# A nanobody against a Hyphobacterium RelE/ParE family toxin

The target was a type II toxin-antitoxin system RelE/ParE family toxin from Hyphobacterium, possibly a single domain of it.

Target sequence: MPRFRLSREAASDIEAIAHYTVEQWGDAQAIAYIDGLRATCEQIANHPELGVLIDGFEGKVRRFRSGHHVLHYRVRDGVMEIIAFRHKRSRKA

Starting nanobody, numbered sequentially along the chain: QVQLQESGGGLVQPGGSLRLSCAASGTISRFSIIGWYRQAPGKERELVASIILGRFKIYAESVEGRFTISRDNVKNTLYLQMNSLKPEDTAMYYCRDRSSDSWGQGTQVTVSS

The two are predicted to dock like this:
């Protein structure tokens, strides 16, 4: 059973992040960065209260920073869902 | 340049299983971003499953728990095990290596009685 799941947007986001980080930083640093993002997903799945609550739509959306990205997430039906991975300097962060 | 060839599609009854294969003409890097996409008639192509840099497997919500992506680096082949198939899984399935921006030509999966 997964501790968390990715929305369609989040899945697209993490593919794009991985592609960009390989191009900009090379393989070793990109792997370390993606491992960091995965570890953060696991951390907030275990402790969803760590993120800052945003007055959001259904499910009370929270945000949590990991490196250069901010994870937007919620808990639905007892499962943590990553809604998006947004760059920290994005207007949507 | 990597060239990709999908196989394993076919006609299957609801609840059945299929295993798709994607053979590569060159070595797919262990640091690749490689996965399966599908396109049903009248719909946009969508991600089904991907392996990110050999570290992170992701699945579309609609297939999670039913499909399993895997990779055999010795055979230079990507797989998609599809279980508990439903009519809504009917689509052309494509293999993509995003790192080289390569697509296969697709293999048809049809789930019908």
């Amino acid at each position: 059973m997964p501790r968390f799941r990715l929305s369609r947007e989040a899945a697209s986001d993490i593919e794009a992040i991985a592609h960009y980080t390989v191009e900009q930083w090379g393989d070793a640093q990109a792997i370390a960065y993606i491992d960091g993002l995965r570890a953060t997903c696991e951390q907030i799945a275990n402790h969803p209260e760590l993120g800052v609550l945003i007055d959001g739509f259904e499910g009370k959306v929270r945000r949590f920073r990991s490196g250069h990205h901010v994870l937007h997430y919620r808990v639905r039906d007892g499962v943590m869902e990553i809604i998006a991975f947004r760059h920290k300097r994005s207007r949507k962060a | 340049q990597v060239q990709l060839q999908e196989s394993g599609g076919g006609l299957v009854q609801p609840g059945g299983s299929l295993r798709l294969s994607c053979a590569a003409s060159g070595t797919i890097s262990r640091f690749s971003i490689i996965g399966w996409y599908r396109q049903a008639p009248g719909k946009e192509r969508e991600l089904v499953a991907s392996i990110i840099l050999g570290r992170f497997k992701i699945y579309a919500e609609s297939v999670e728990g039913r499909f399993t992506i895997s990779r055999d680096n010795v055979k230079n082949t990507l797989y998609l095990q599809m279980n508990s198939l439903k009519p809504e899984d009917t689509a052309m399935y494509y293999c993509r290596d995003r790192s080289s921006d390569s697509w296969g030509q697709g293999t048809q999966v049809t789930v019908s009685s």

All structures and binding effects described here were computed, and none was measured.

## The CDR loops along the target's helices

Round 1 tried R55F in the binder's CDR2, and it seemed to leave predicted affinity lower. R55 had rested against the target's I31. The phenylalanine kept that contact and added the target's D35, while a salt bridge between binder E46 and target R8 disappeared. An uncharged ring is probably a poor neighbor for an aspartate, though the distant loss may also have mattered. The starting design remained the parent sequence.

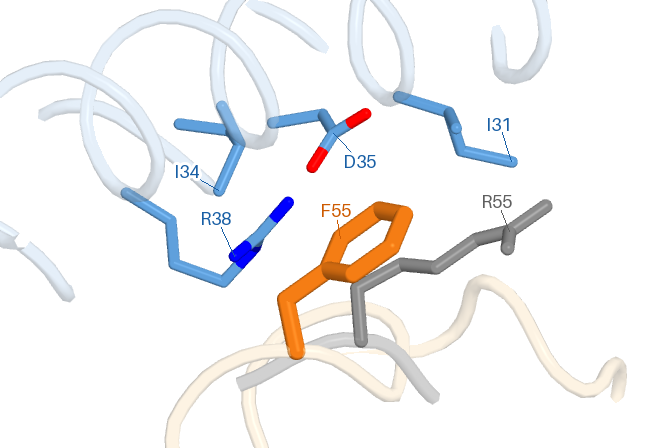
R55F near target I31, I34, D35 and R38, with the old side chain in gray, the new one in orange and the target's residues in blue. In every panel, a dashed line is a polar contact in that particular model; some don't hold up in repeat predictions, and the text doesn't count them.

With S99N in round 2, modelled binding held about steady. This CDR3 serine had only grazed the target's H19, and the asparagine found no lasting partner. The position apparently contributed little with either side chain, and the swap was not kept.

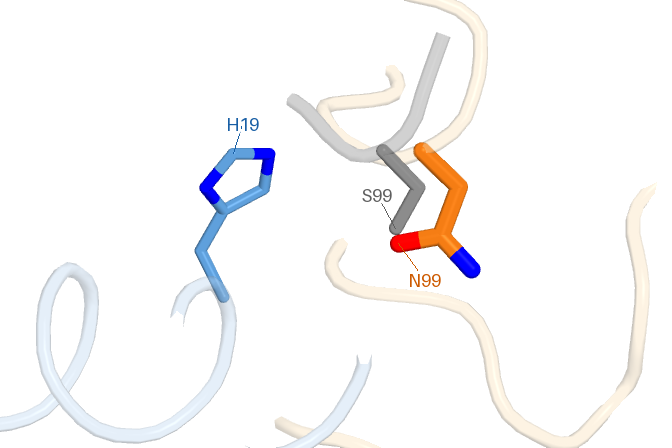
S99N beside target H19.

When round 3 introduced I52E, the prediction was looser binding. In CDR2, I52 had packed against the target's I14 and E15, whereas the glutamate variant could not be placed on the target with confidence. That left no new contacts to interpret, but a negative charge would plausibly be unwelcome between a hydrophobic side chain and another glutamate. I52 stayed.

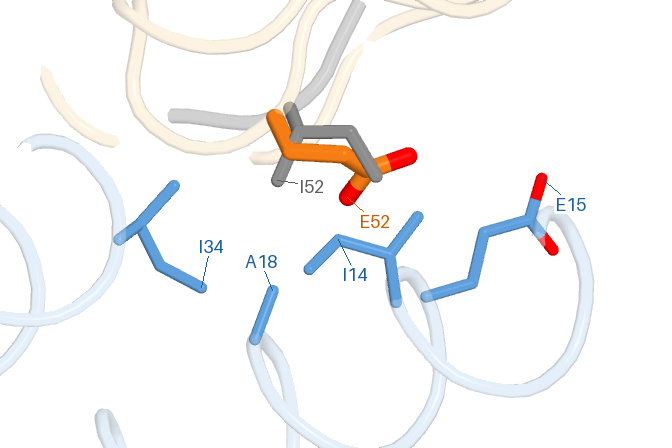
I52E with target I14, E15, A18 and I34.

Round 4 made the double mutant I33T/R98K, and computed binding was enhanced. In CDR1, I33 had lain against the target's E15, A18 and H19, but threonine merely brushed A18. In CDR3, R98 had touched H19 and formed a salt bridge with E15, and lysine kept only the H19 contact. Meanwhile binder I52 reached the target's I34. The thinner contacts at the swapped positions did not explain the gain, and neither swap could be credited alone. Both entered the parent sequence.

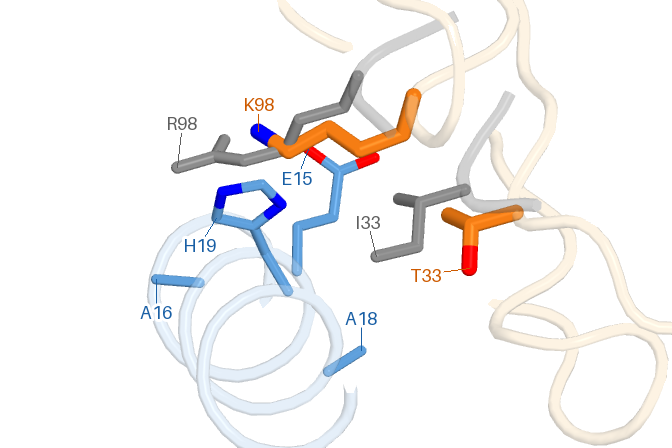
I33T/R98K facing target E15, A16, A18 and H19.

## CDR2 and the target's hydrophobic patch

All told, the L53V variant of round 5 was predicted to bind more strongly. Leucine had stretched across the target's A18, V22, A30, I31 and I34. The shorter valine sat against E15 and A18, and the binder shifted its pose. Binder F31 now reached target V22 and A30, and T33 gained a hydrogen bond to E15 as framework Y37 lost its own. Binder I52 and F56 both let go of target I34. A compact side chain may have let the loops settle more favorably, and V53 was carried forward.

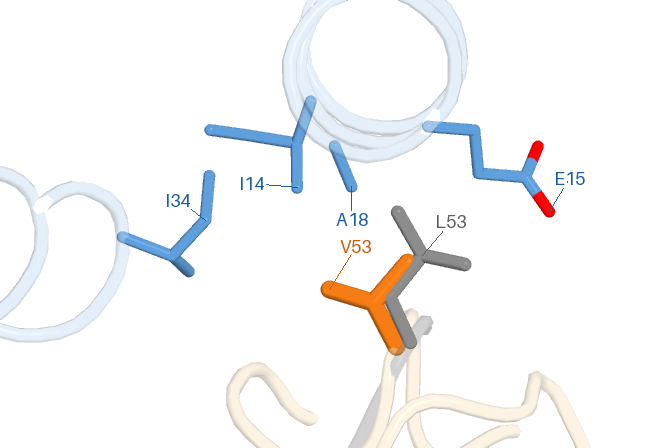
L53V with target I14, E15, A18 and I34, the old binder laid onto the new pose.

In round 6, I52V/V53N appeared to lower predicted affinity. Binder I52 had by now been covering the target's A11, I14 and E15, and valine no longer reached A11. At position 53, asparagine traded E15 and A18 for I14, while binder F31 picked up target D27. Reduced hydrophobic coverage and a polar amide against an isoleucine were both plausible costs, which this pairing could not separate. Neither swap was kept.

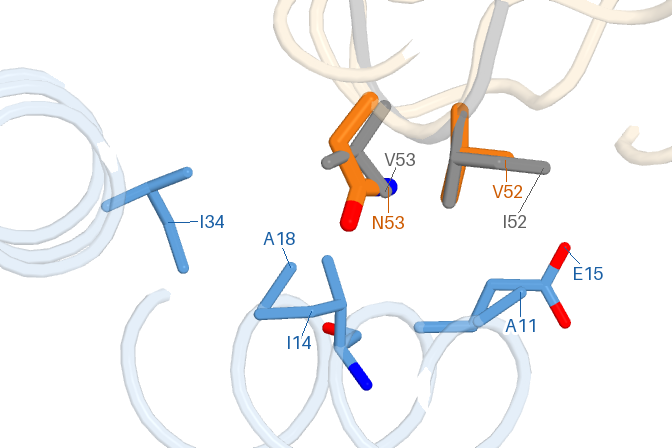
I52V/V53N among target A11, I14, E15, A18 and I34.

With F56D in round 7, modelled binding weakened sharply. The binder's phenylalanine had nestled among the target's F4, L6, I14 and R38, linking a loop to helical parts of the site. The aspartate variant yielded no reliable pose. Although an arginine was nearby, this pocket was largely hydrophobic, and a small charged group probably could neither fill it nor make up for the water it would have to shed. F56 was retained.

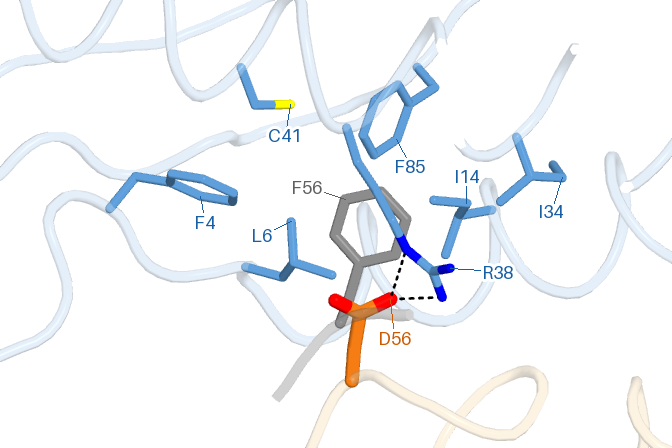
F56D with target F4, L6, I14, I34, R38, C41 and F85.

Introducing V53Y in round 8 gave looser predicted binding. Valine had touched both E15 and A18 of the target, but the much larger tyrosine touched only A18. A salt bridge from the binder's framework E64 to target R5 was also lost. Taken with the leucine result, this suggested that extra bulk was unhelpful here, and the parent sequence kept its valine.

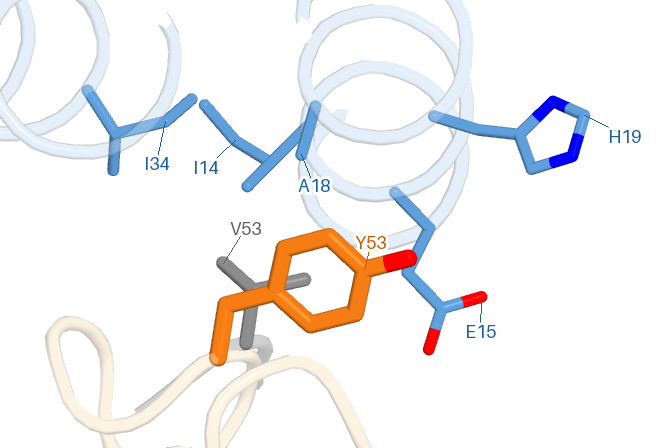
V53Y near target I14, E15, A18, H19 and I34.

For mutant F56L/Y59V in round 9, computed binding was diminished. Leucine preserved the contacts with target F4, I14 and R38 but missed L6, and binder position 59 had no stable partner before or after. Elsewhere, binder I52 lost target E15 and binder R55 came close to the like-charged target R38. New contacts from binder F31 to target D27 and from binder E61 to target R5 did not compensate. An underfilled pocket was a reasonable guess, although Y59V might have altered the loop's support. The pair was dropped.

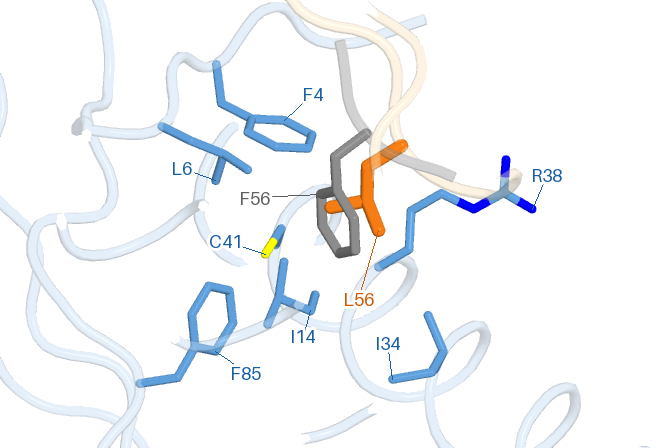
F56L with target F4, L6, I14, I34, R38, C41 and F85.

Overall, round 10's I52T/K98R variant was predicted to bind far more weakly. Threonine only skimmed the target's I14, where isoleucine had covered A11, I14 and E15. Binder K98 had by this stage been packing against E15 and forming a salt bridge with it, and arginine kept just the bridge. Binder V53 moved from E15 and A18 to target I34, while binder R55 left I34 and approached target R38. Lost packing at position 52 would fit the earlier swaps there, but K98R could have shared the blame. Both were discarded.

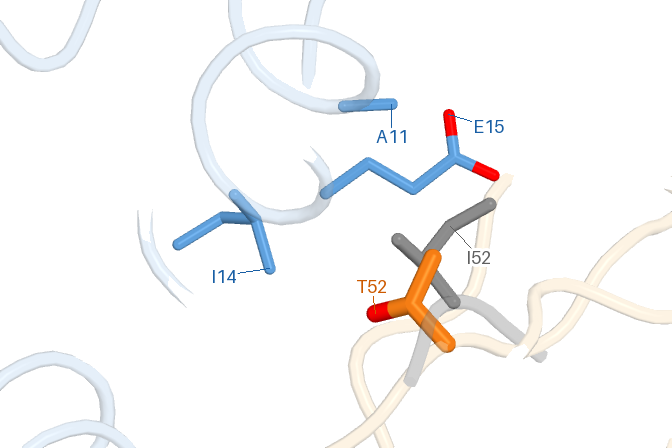
I52T against target A11, I14 and E15.

## CDR1 and the surface around target I31

Round 11's F31Y seemed to leave predicted affinity lower. The binder's phenylalanine had covered a hydrophobic surface formed by target A18, V22, A30 and I31. Tyrosine retained only I31, and the pose shifted. Binder R55 lost a backbone hydrogen bond with target R38, and binder E64 lost its salt bridge with target R5. The added hydroxyl may have been hard to accommodate without displacing the binder, and the swap was not adopted.

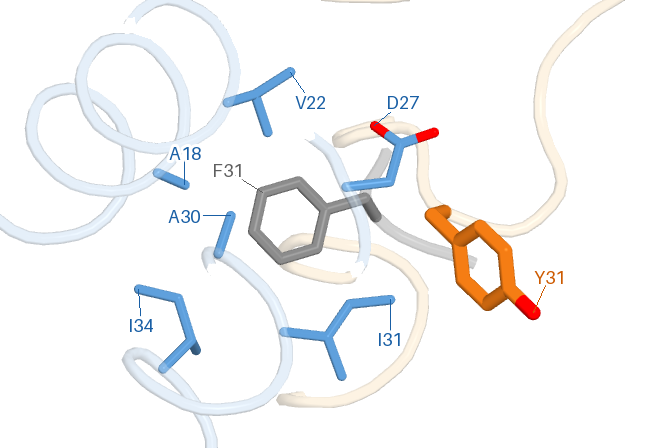
F31Y with target A18, V22, D27, A30, I31 and I34.

With F31W/F56Y in round 12, modelled binding weakened. Tryptophan kept all of F31's partners and added a hydrogen bond to target D27. Tyrosine likewise kept F56's partners, added target I34, and hydrogen-bonded to the backbone of I34 and R38. The only loss was the bridge from binder E64 to target R5, so the local contacts did not account for the result. A new hydrogen bond need not be a net gain, since its partners must give up bonds to water. The parent sequence was unchanged.

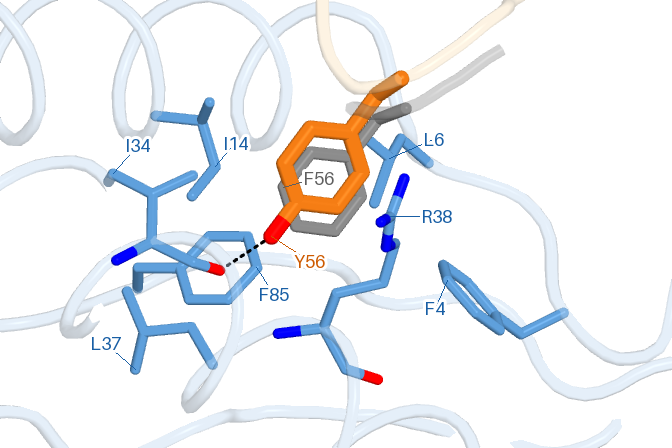
F56Y with target F4, L6, I14, I34, L37, R38 and F85.

When F31L was introduced in round 13, the prediction was tighter binding. Leucine touched only the target's I31, giving up A18, V22 and A30. Tyrosine had been left with the same contact and had fared worse, so contacts alone could not explain the difference. Perhaps a smaller, wholly nonpolar side chain fitted more easily than an aromatic ring. L31 joined the parent sequence.

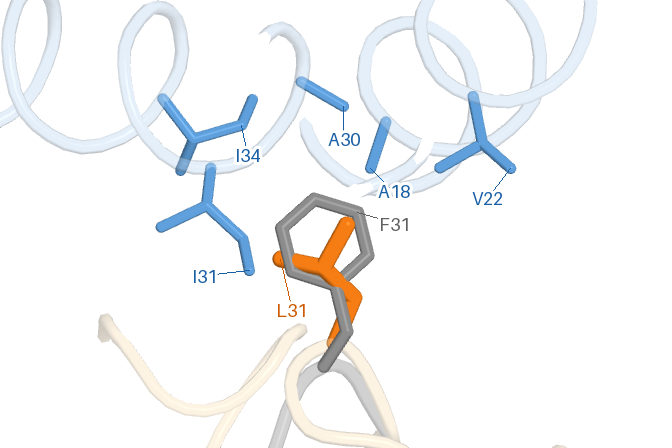
F31L with target A18, V22, A30, I31 and I34.

In mutant R30K, tried in round 14, computed binding was essentially preserved. Arginine and lysine at this CDR1 position both leaned on the target's I31. Each has a long aliphatic stem that could supply such a contact, which may be why they behaved alike. R30 stayed.

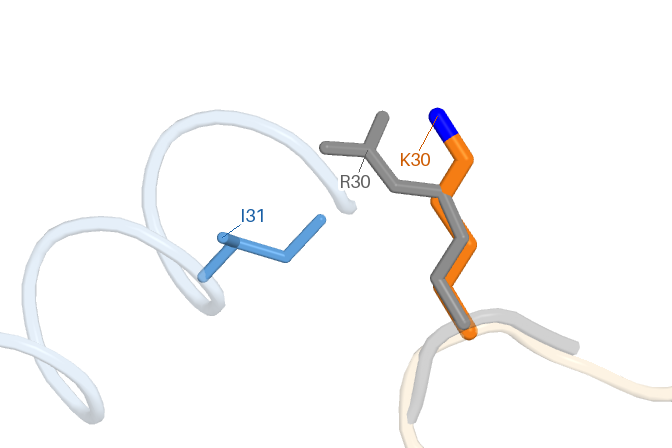
R30K beside target I31.

## Around the target's acidic E15 and D35

Taken together, the T33A/K98W swaps of round 15 were predicted to weaken binding greatly. Alanine still touched the target's E15 but could not make threonine's hydrogen bond, and tryptophan replaced lysine's salt bridge with a glancing contact. Binder I52 and V53 also lost E15, and V53 exchanged target A18 for I34. Binder L31 gained target V22 and D27. Stripping the glutamate of these polar partners was the likely cost, though each swap's share was unknown. Neither was kept.

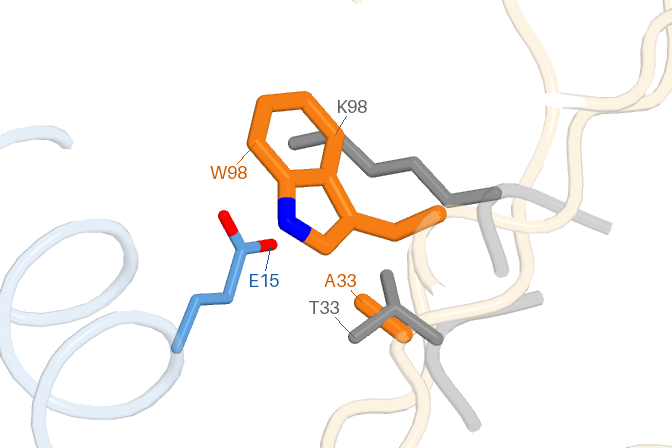
T33A/K98W around target E15.

K98H in round 16 seemed to leave predicted affinity about where it was. Histidine offered the target's E15 a hydrogen bond in place of lysine's packing and salt bridge. Binder I52 lost E15, while framework L47 gained target R8. A hydrogen bond therefore appeared able to stand in for the salt bridge, but with no clear gain the parent sequence kept K98.

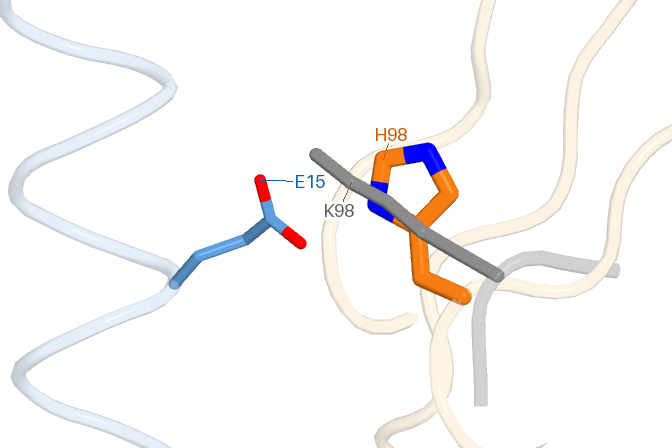
K98H beside target E15.

With R30W/R55W in round 17, modelled binding fell steeply. W30 rested on the target's I31 as arginine had. Binder R55 had been packing on target I34 and D35 and forming a salt bridge with D35. Tryptophan kept the packing and added target R38, but could not keep the bridge. Binder I52 also lost target A11 and I14, and K98 lost its packing on E15. The result echoed R55F, although R30W may have contributed, and the pair was dropped.

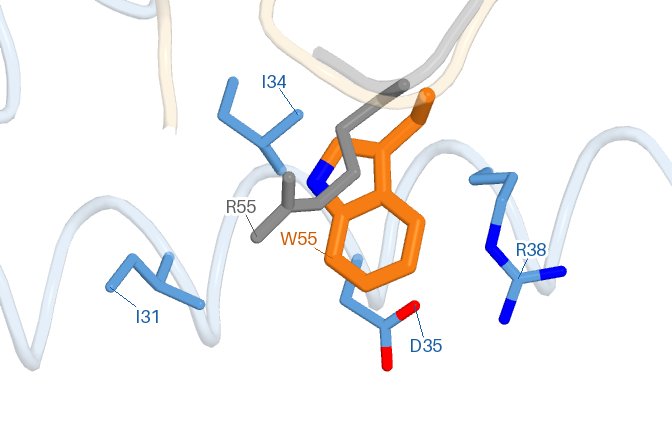
R55W with target I31, I34, D35 and R38.

## The interface as a whole

The best design overall was the round 13 parent sequence, carrying F31L/I33T/L53V/R98K. It was predicted to bind far better than the starting nanobody, with moderate confidence in its modelled interface.

Final sequence: QVQLQESGGGLVQPGGSLRLSCAASGTISRLSTIGWYRQAPGKERELVASIIVGRFKIYAESVEGRFTISRDNVKNTLYLQMNSLKPEDTAMYYCRDKSSDSWGQGTQVTVSS

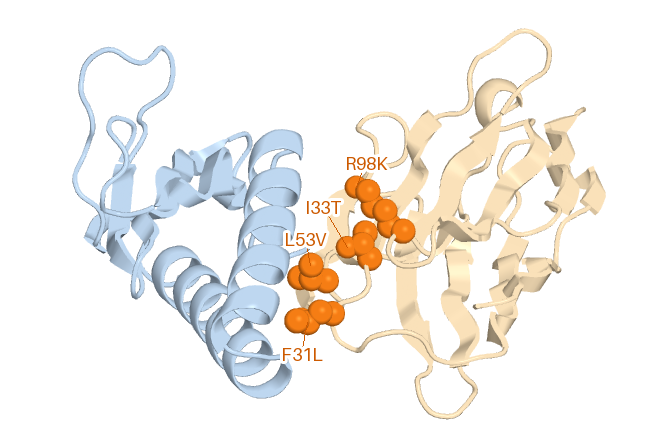
The final complex, with the target in pale blue, the binder in pale orange and the side chains that differ from the start as orange spheres.

The predictions favored a hydrophobic center in the binder's CDR2. F56 filled the pocket formed by target F4, L6, I14 and R38, I52 covered target A11, I14 and E15, and I58 added packing on A11. Every variant that replaced F56 or I52 fared worse, though only the acidic replacements were tried alone. Nearby, the models preferred modest nonpolar side chains, with valine at binder position 53 against target E15 and A18, and leucine at position 31 against target I31.

Around that center, the predictions favored complementary polar partners. Target E15 was met by a hydrogen bond from binder T33 and a salt bridge from K98, for which histidine served about equally. Target D35 paired with binder R55, and target R5 with binder E64. Binder position 30 accepted arginine or lysine, and position 99 serine or asparagine.

On this computed evidence, the things to avoid were negative charge at binder positions 52 and 56, aromatic bulk at 31, 53 and 55, and leaving the target's E15 without polar partners. A closer fit appeared to matter more than a wider reach, since the favored side chains often touched less of the target than those they replaced.